A glutamine sits on a strand of this target, just past two glycines and near a valine and a leucine. Its amide can both give and accept hydrogen bonds, while its neighbors offer nonpolar surface. The target is a protein from Alphaproteobacteria related to the DNA repair protein MmcB, and its designed partner was a three-helix minibinder of 64 residues.

Target sequence: MPADKAAILERMENNLDLSPVDLAELSGCGPCRPEATLAICRGTARFLRSLNLACVLEFPLPSGRRADIAALGPKGEFWIIEVKSSLEDFRVDRKWQEYRQHCDRLFFSVAIEFPQEVLPPDAGLVVADAYGGQLLRPAPEHRLSAHTRKALTLRFARLAAARCHASIDPPAFAP

Starting binder: MSLVEEILANAEKQIKEGPGFAPFQAKVALKEIKKLPEEEQKINYKKLAEFLEKAARELAEAAQ

Folding the sequences together gives this model.
């Protein structure tokens, strides 16, 4: 039972005047991505594209986790950006540090209203809305080994190609 | 370059692609300015005003 998700929603519905957008932010732990997370992802990816980075959303890592955004630069720079739509979204993720071994730089991306001071100061910080973003803090670099870079770049390329092909030649039944 | 200066320089590049991006960028810059000591706030409000003037000119050009 995901008791902490249910308990959070019950407390908020009983104790706070929350909009549907606020409740969507708290439900980021559920099976579907809330609208706030999708908006931040969209604006973040647009910002990253303006920096000449190619983006893939929901990137599967060798660890079995999925990064919200993986970004690949023209010289093989590989970044992971984790979107946090609410404080509770951040607090329940006790394994975000594991992403460091799969990227050169790790960023959090949040809405402008997010309490930024709770985020780790040793990761980068992006602020975004549905239409764009801005870098607030550069990320420290943890350079990937040549072996890991090759593996992640190949995974990125194959996933991107498969998704591009599916969008051009979709199956007869929607997947 | 200070953080606010970096934010505004980046924002100037973005408004060339669409001046409608100016309100978000201004909001981000203002929030960071308010974190600064009072003396630095005054200097940076001037820089923000200059950005907003550029954004207004981009909007005017888009309307022609």
């Amino acid at each position: 039972m995901p008791a902490d998700k249910a308990a959070i929603l019950e407390r908020m519905e009983n104790n706070l005047d929350l909009s549907p957008v606020d409740l969507a932010e708290l439900s980021g732990c559920g099976p579907c991505r809330p609208e706030a997370t999708l908006a931040i992802c969209r604006g973040t990816a647009r910002f990253l594209r303006s920096l000449n980075l190619a983006c893939v959303l929901e990137f599967p890592l060798p660890s079995g986790r999925r990064a919200d955004i993986a970004a690949l630069g023209p010289k093989g720079e590989f970044w992971i950006i984790e979107v946090k739509s609410s404080l509770e979204d951040f607090r329940v993720d006790r394994k975000w540090q594991e992403y460091r071994q799969h990227c050169d730089r790790l960023f959090f991306s949040v809405a402008i209203e997010f309490p930024q001071e709770v985020l780790p100061p040793d990761a980068g910080l992006v602020v975004a809305d549905a239409y764009g973003g801005q870098l607030l803090r550069p990320a420290p670099e943890h350079r990937l080994s040549a072996h890991t870079r090759k593996a992640l770049t190949l995974r990125f390329a194959r996933l991107a190609a498969a998704r591009c092909h599916a969008s051009i030649d979709p199956p007869a039944f929607a997947p | 370059m200070s953080l606010v200066e970096e934010i505004l320089a980046n924002a100037e590049k973005q408004i060339k692609e669409g001046p409608g991006f100016a309100p978000f960028q201004a909001k981000v810059a203002l929030k960071e300015i308010k974190k600064l000591p009072e003396e630095e706030q005054k200097i940076n409000y001037k820089k923000l005003a200059e950005f907003l003037e550029k954004a207004a000119r981009e909007l005017a050009e888009a309307a022609q």

All structures and binding outcomes here were predicted by a computer model, and none was measured.

That glutamine is Q134. At the start, the binder's I7, N10 and Q25 hydrogen-bonded to it, I7 through its backbone. Along the binder's second helix, F21, F24, V28 and E32 lay across the target's surface from Y131 to L136.

Trial 1 was K16R+R57K, and predicted binding stayed about the same. These binder positions, on the first and third helices, kept their positive charge and had no lasting contact with the target before or after. The binder's F21 picked up the target's G132, but the starting design stayed in place.

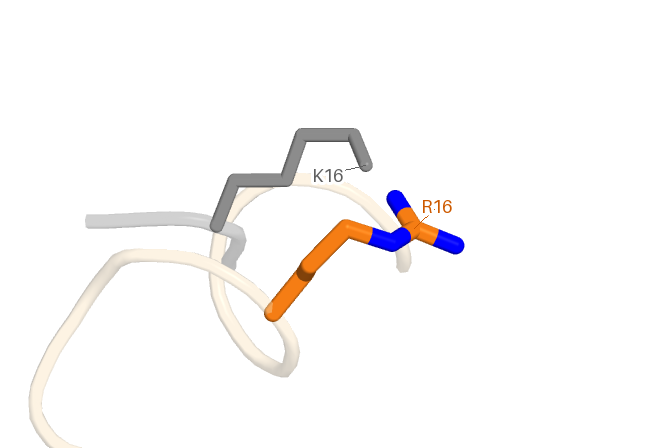
K16R, with the old side chain gray and the new one orange; target residues, blue in these close-ups, are too distant to appear here. Here and below, any dashes link polar atoms that lie close in one sampled model; some don't hold up in repeat predictions, and the text doesn't count them.

Trial 2, F21H+F24D, was flagged for a large predicted loss of affinity. F21 had rested against the target's Y131, and F24 had covered its V127, A128, D129 and G133. The variant could not be placed reliably on the target. An aspartate would plausibly be costly to bury beside the target's acidic D129, though the histidine may have contributed.

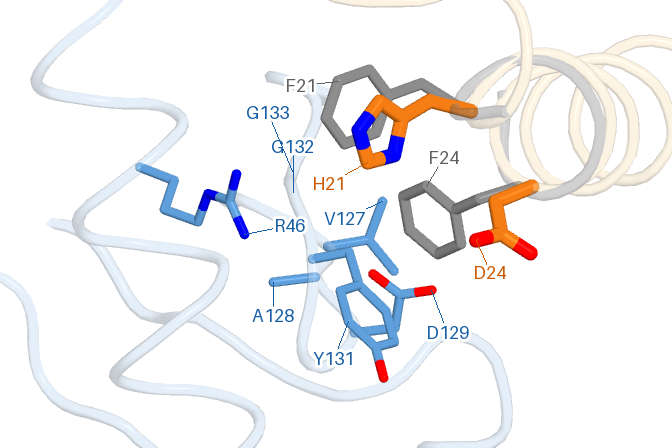
F21H+F24D laid onto the earlier pose, near the target's V127, D129 and Y131.

In trial 3, the model put F21E+F24Y far below the best design so far. No dependable pose emerged to show what became of the two phenylalanines' contacts. Tyrosine keeps the ring, so perhaps its hydroxyl fitted poorly in the target's V127 patch, or glutamate was a poor partner for the target's Y131.

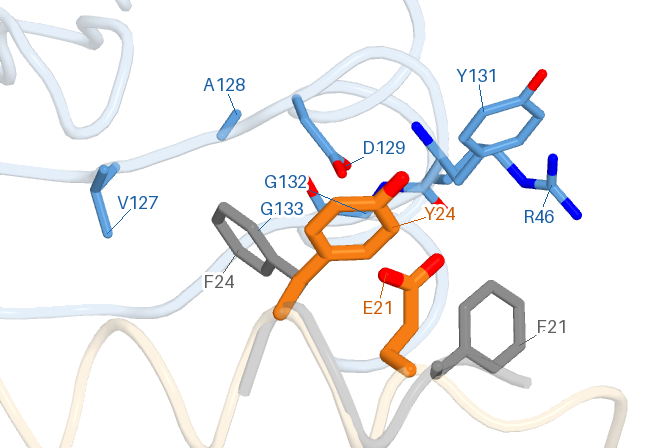
F21E+F24Y laid onto the earlier pose, with the target's V127, D129 and Y131.

Binding after V28P+E32A, trial 4, was predicted to be far weaker. V28 had touched the target's I112, V127 and Q134, and E32 its L136, but the variant's position was uncertain. Proline lacks the backbone NH that a helix uses for hydrogen bonding and may have distorted the second helix, while alanine offered less surface to L136.

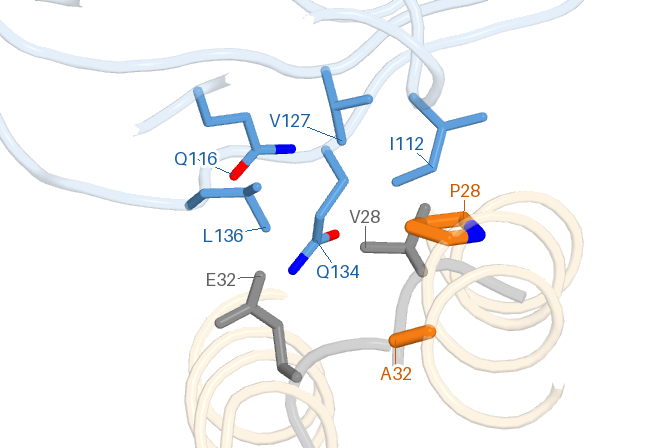
V28P+E32A beside the target's I112, V127, Q134 and L136.

Trial 5, G20K+Q25K, registered as a predicted gain in affinity. On the second helix, K25 kept the hydrogen bond to the target's Q134 and added one to the backbone of G133. Position 20 made no stable contact in either form, and the binder's K27 came off the target's I112. Lysine's longer reach toward a backbone carbonyl could explain the gain, but neither substitution was tested alone. Both were carried forward.

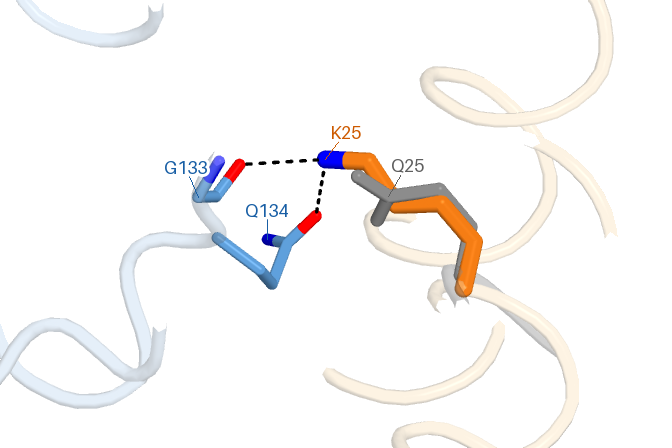
Q25K with the target's G133 and Q134.

In trial 6, the prediction placed E6Q+P23A far above the best design so far. E6, on the first helix, had only grazed the target's Q134, and Q6, P23 and A23 had no persistent contacts. The changes came nearby: the binder's K20 now lay against the target's Y131 and hydrogen-bonded to it, while F21 moved from Y131 to G132. Trading proline for helix-friendly alanine may have let the second helix settle, although Q6 could share the credit. Both substitutions were kept.

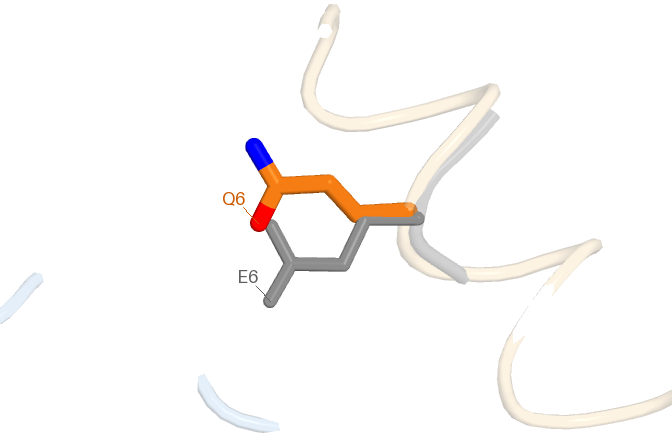
E6Q, with the old binder laid onto the new pose and no target residue close enough to draw.

Modelled binding after L3Y+K25N, trial 7, was far weaker. L3, on the first helix, had leaned on the target's L136, and K25 had bonded to its G133 and Q134. There was no trustworthy pose afterward. Asparagine may have been too short to make both bonds, or tyrosine too bulky for leucine's place.

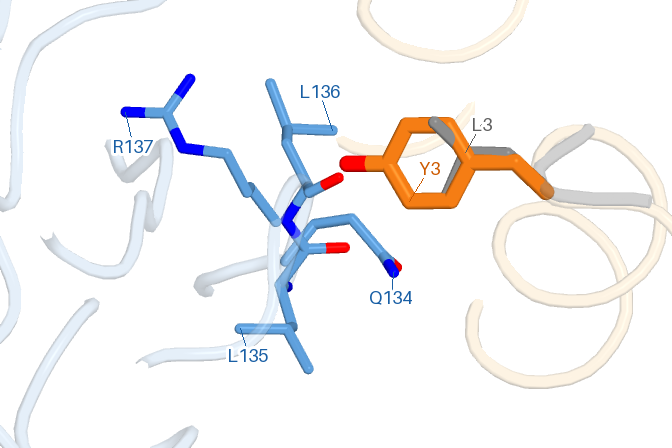
L3Y laid onto the earlier pose, beside the target's Q134, L135, L136 and R137.

Trial 8, F24L+K27H, drew a flag for a large drop in predicted affinity. By now F24 also reached the target's I112, G132 and Q134, whereas leucine covered only the original patch. H27 touched I112, as K27 had again been doing. Elsewhere, the binder's K20 lost its hydrogen bond to Y131, F21 slid back to that tyrosine, and L3 left L136. The smaller footprint suggests that a broad, flat ring suited this glycine-rich surface better than a branched chain.

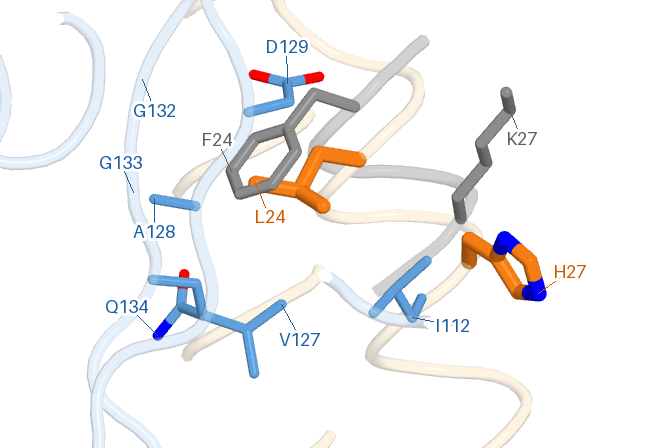
F24L+K27H with the target's I112, V127, D129 and G133.

The model ranked trial 9, F24E+E32K, far below the best design so far. It found no convincing arrangement for the complex. Glutamate put a negative charge where the ring had lain against the target's V127 and D129, a likely penalty, while E32K reversed a charge next to the target's L136.

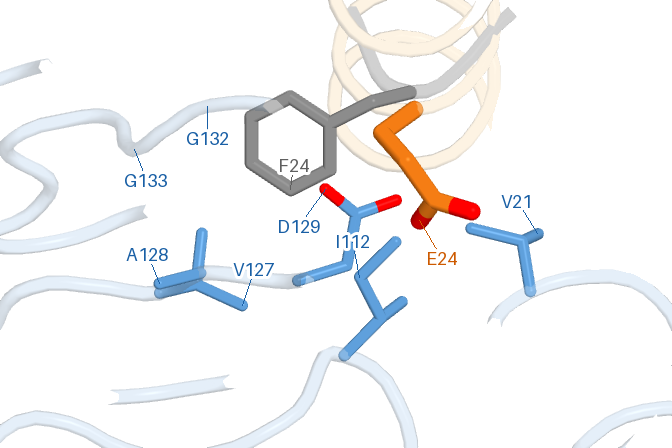
F24E laid onto the earlier pose, among the target's I112, V127 and D129.

Binding after F24Q+K35S, trial 10, was also expected to be far weaker. The variant gave up both the ring and the second-helix lysine that had hydrogen-bonded to the target's Q116, and its pose was unresolved. Glutamine is neutral, so the common thread at position 24 seemed to be the loss of phenylalanine's nonpolar fit, beyond any effect of charge.

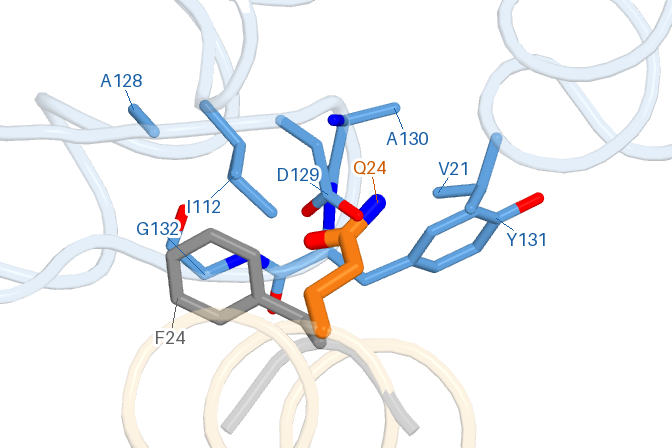
F24Q laid onto the earlier pose, near the target's I112, A128, D129 and G132.

Trial 11, K27E+E32Q, was marked as a large computed loss of affinity. Both new side chains kept their target partners, I112 and L136 respectively. However, the binder's F24 lost touch with I112, G132 and Q134, and F21 returned to Y131. A negative charge at position 27, near the target's E25, may have nudged the helix out of place.

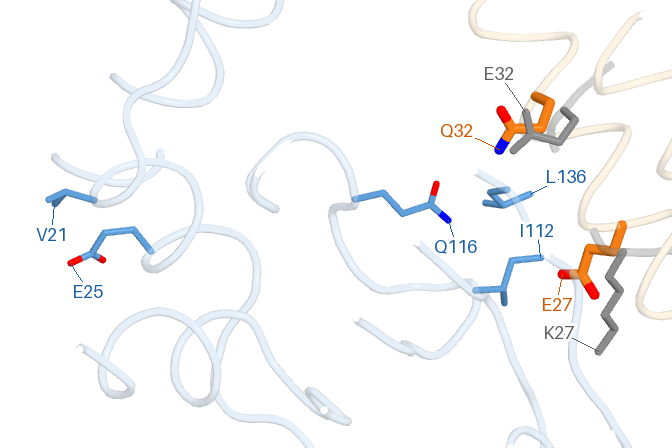
K27E+E32Q with the target's E25, I112, Q116 and L136.

In trial 12, K27R+E32P was predicted to fall far below the best design so far. R27 stayed on the target's I112 and added a salt bridge to E113. But P32 no longer held the target's L136, and the binder's K31 lost its hydrogen bond to the I112 backbone. Proline probably disturbed the helix by more than a new salt bridge could repay.

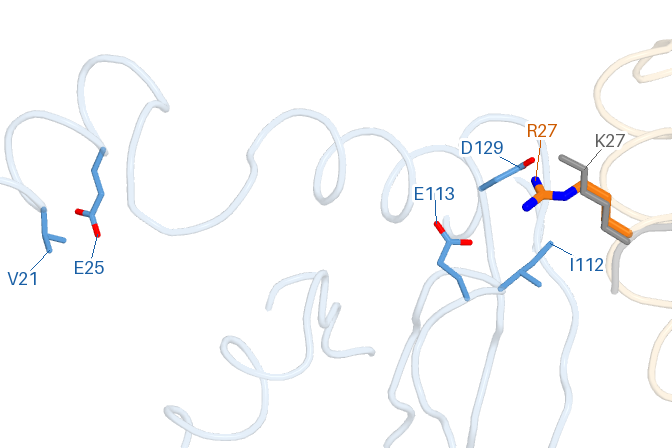
K27R near the target's E25, I112 and E113.

Computed binding after I7M+K25E, trial 13, was far weaker. Both original residues had met the target's Q134, and the variant had no reliable pose. Glutamate cannot donate a hydrogen bond to the target's G133 backbone as lysine can, which offers one explanation. The more flexible methionine on the first helix may also have mattered.

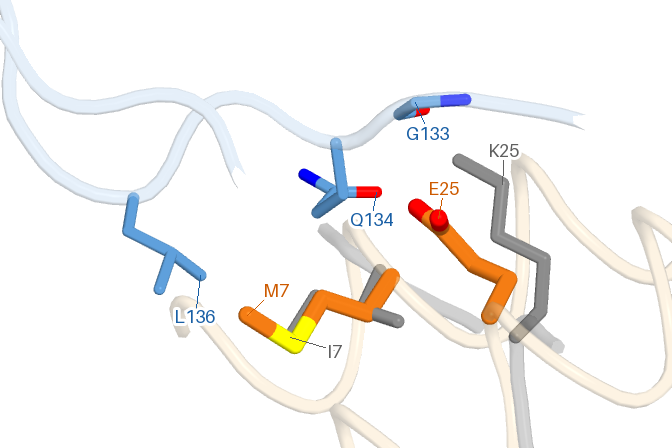
I7M+K25E laid onto the earlier pose, beside the target's G133, Q134 and L136.

Trial 14, Q14K+A49G, was flagged for a predicted affinity gain. On the first helix, K14 turned a faint contact with the target's S50 into a hydrogen bond. On the third, G49 brushed the target's I8 and R11, where alanine had made no steady contact. The pose shifted, too: the binder's A23 met the target's L18, and K27 lay against D22 and formed a salt bridge with it, while K20 lost its hydrogen bond to Y131. Lysine's reach, glycine's small size or both may have favored this new seating. The pair was carried forward.

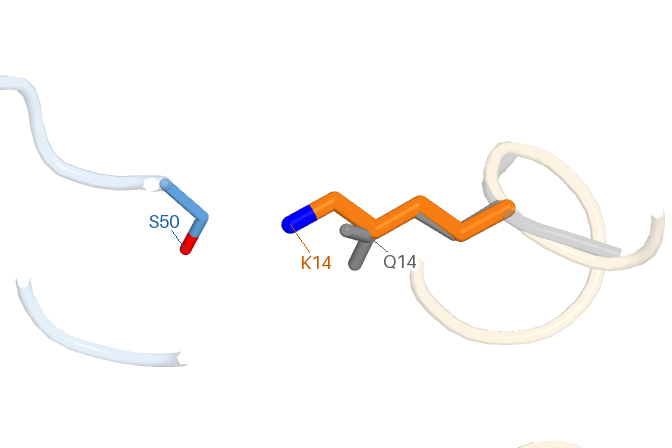
Q14K and the target's S50, with the old binder laid onto the new pose.

The model placed trial 15, F21Y+A22V, about level with the best design so far. Y21 kept the contact with the target's G132, and V22 pressed against L16, which alanine had only skimmed. The binder's L30 gained the target's I8, and K20 replaced K27 as the salt-bridge partner of D22, but K14 lost its bond to S50. These gains and losses may have cancelled, and the pair was not kept.

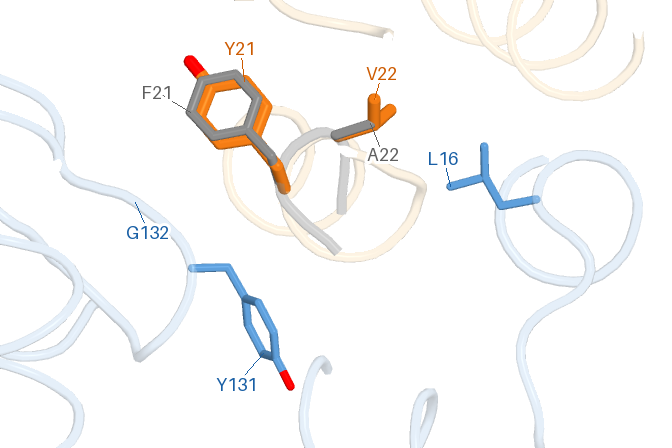
F21Y+A22V with the target's L16, Y131 and G132.

Predicted binding after K16R+F21Y, trial 16, was essentially unchanged. Position 16 again had no lasting target contact, and either ring at position 21 sat on the target's G132, suggesting room for a hydroxyl there. The binder's K34 lost a hydrogen bond to the backbone of the target's L26 at no evident cost. Neither substitution was adopted.

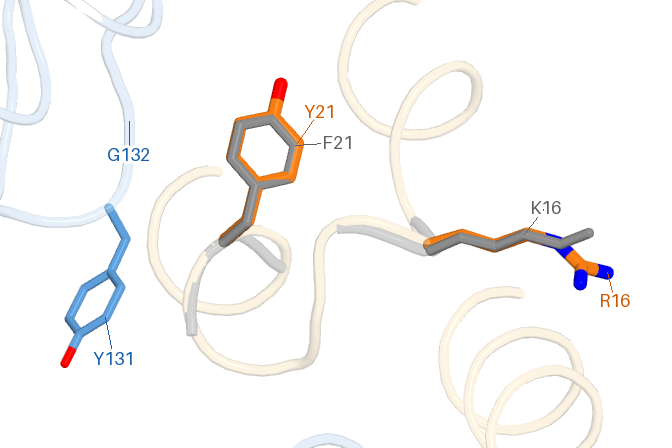
K16R+F21Y with the target's Y131 and G132.

Trial 17, I7N+K42L, came back as a large predicted loss of affinity. I7 had rested on the target's Q134, while K42, on the third helix, had scarcely reached its M1 and D4. The model could not settle on a pose. Asparagine may have weakened the first helix's packing, or leucine may have removed a useful attraction to D4.

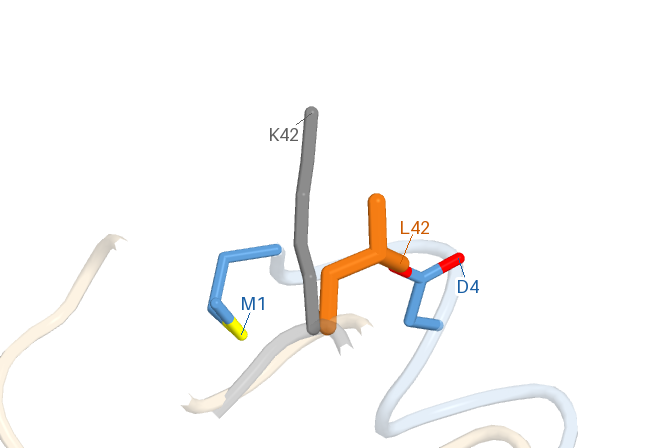
K42L laid onto the earlier pose, near the target's M1 and D4.

In trial 18, the prediction put K20L+G49N far below the best design so far. K20 had lain along the target's Y131 and hydrogen-bonded to the backbone of D17, a bond leucine's side chain cannot make. Asparagine may also have crowded the target's I8 and R11 where glycine had fitted. With no secure pose for the variant, both reasons remained inferences.

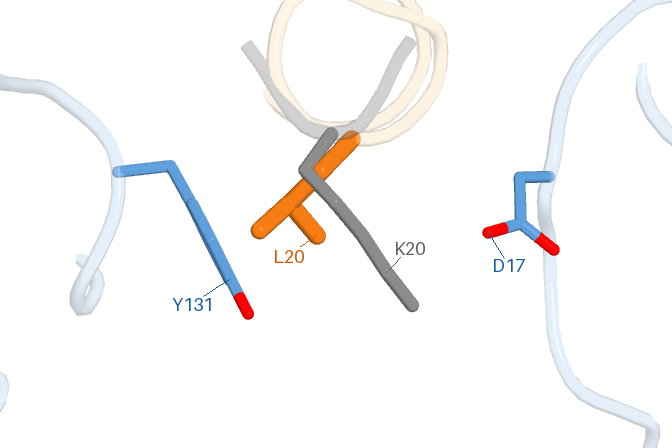
K20L laid onto the earlier pose, with the target's D17 and Y131.

The best design overall came from trial 14. It carried E6Q+Q14K+G20K+P23A+Q25K+A49G, had a confidently modelled interface, and was predicted to bind far better than the start.

Final binder: MSLVEQILANAEKKIKEGPKFAAFKAKVALKEIKKLPEEEQKINYKKLGEFLEKAARELAEAAQ

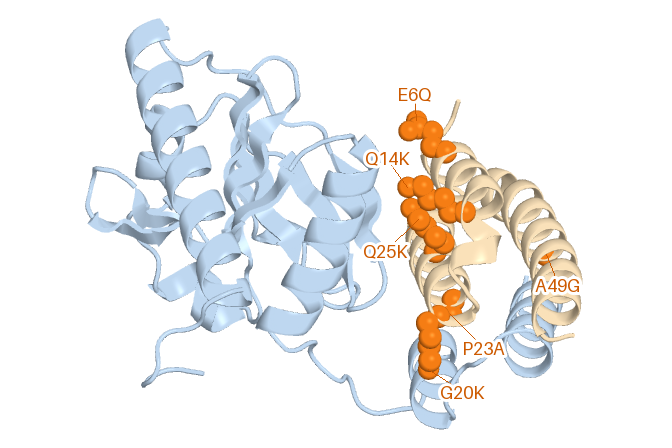
The final complex, with the target pale blue, the binder pale orange and the side chains that differ from the start as orange spheres.

Against this target, the predictions favored an interface carried by the binder's second helix. At its center was a phenylalanine at 24, spread over the target's I112, V127 to D129 and G132 to Q134, with a compact nonpolar valine at 28 beside it. Position 21 accepted phenylalanine or tyrosine, and alanine at 23 fitted against the target's L16 and L18.

Around that center, the favored design used long, positively charged hydrogen-bond donors: K25 for the target's G133 and Q134, K14 for S50, K20 for the D17 backbone and K27 for D22. It also kept the binder's I7 on Q134 and E32 on L136. In the final pose, the third helix laid Y45, L48 and L52 against the target's N-terminal region, paired E53 with the target's R11, and had a small residue at 49.

The predictions disfavored variants that replaced F24, put proline at 28 or 32, made 25 or 27 acidic, or shortened K25, as well as those carrying I7N+K42L or K20L+G49N. Because every substitution came with a partner, these preferences are firmer for the pairs than for any single residue.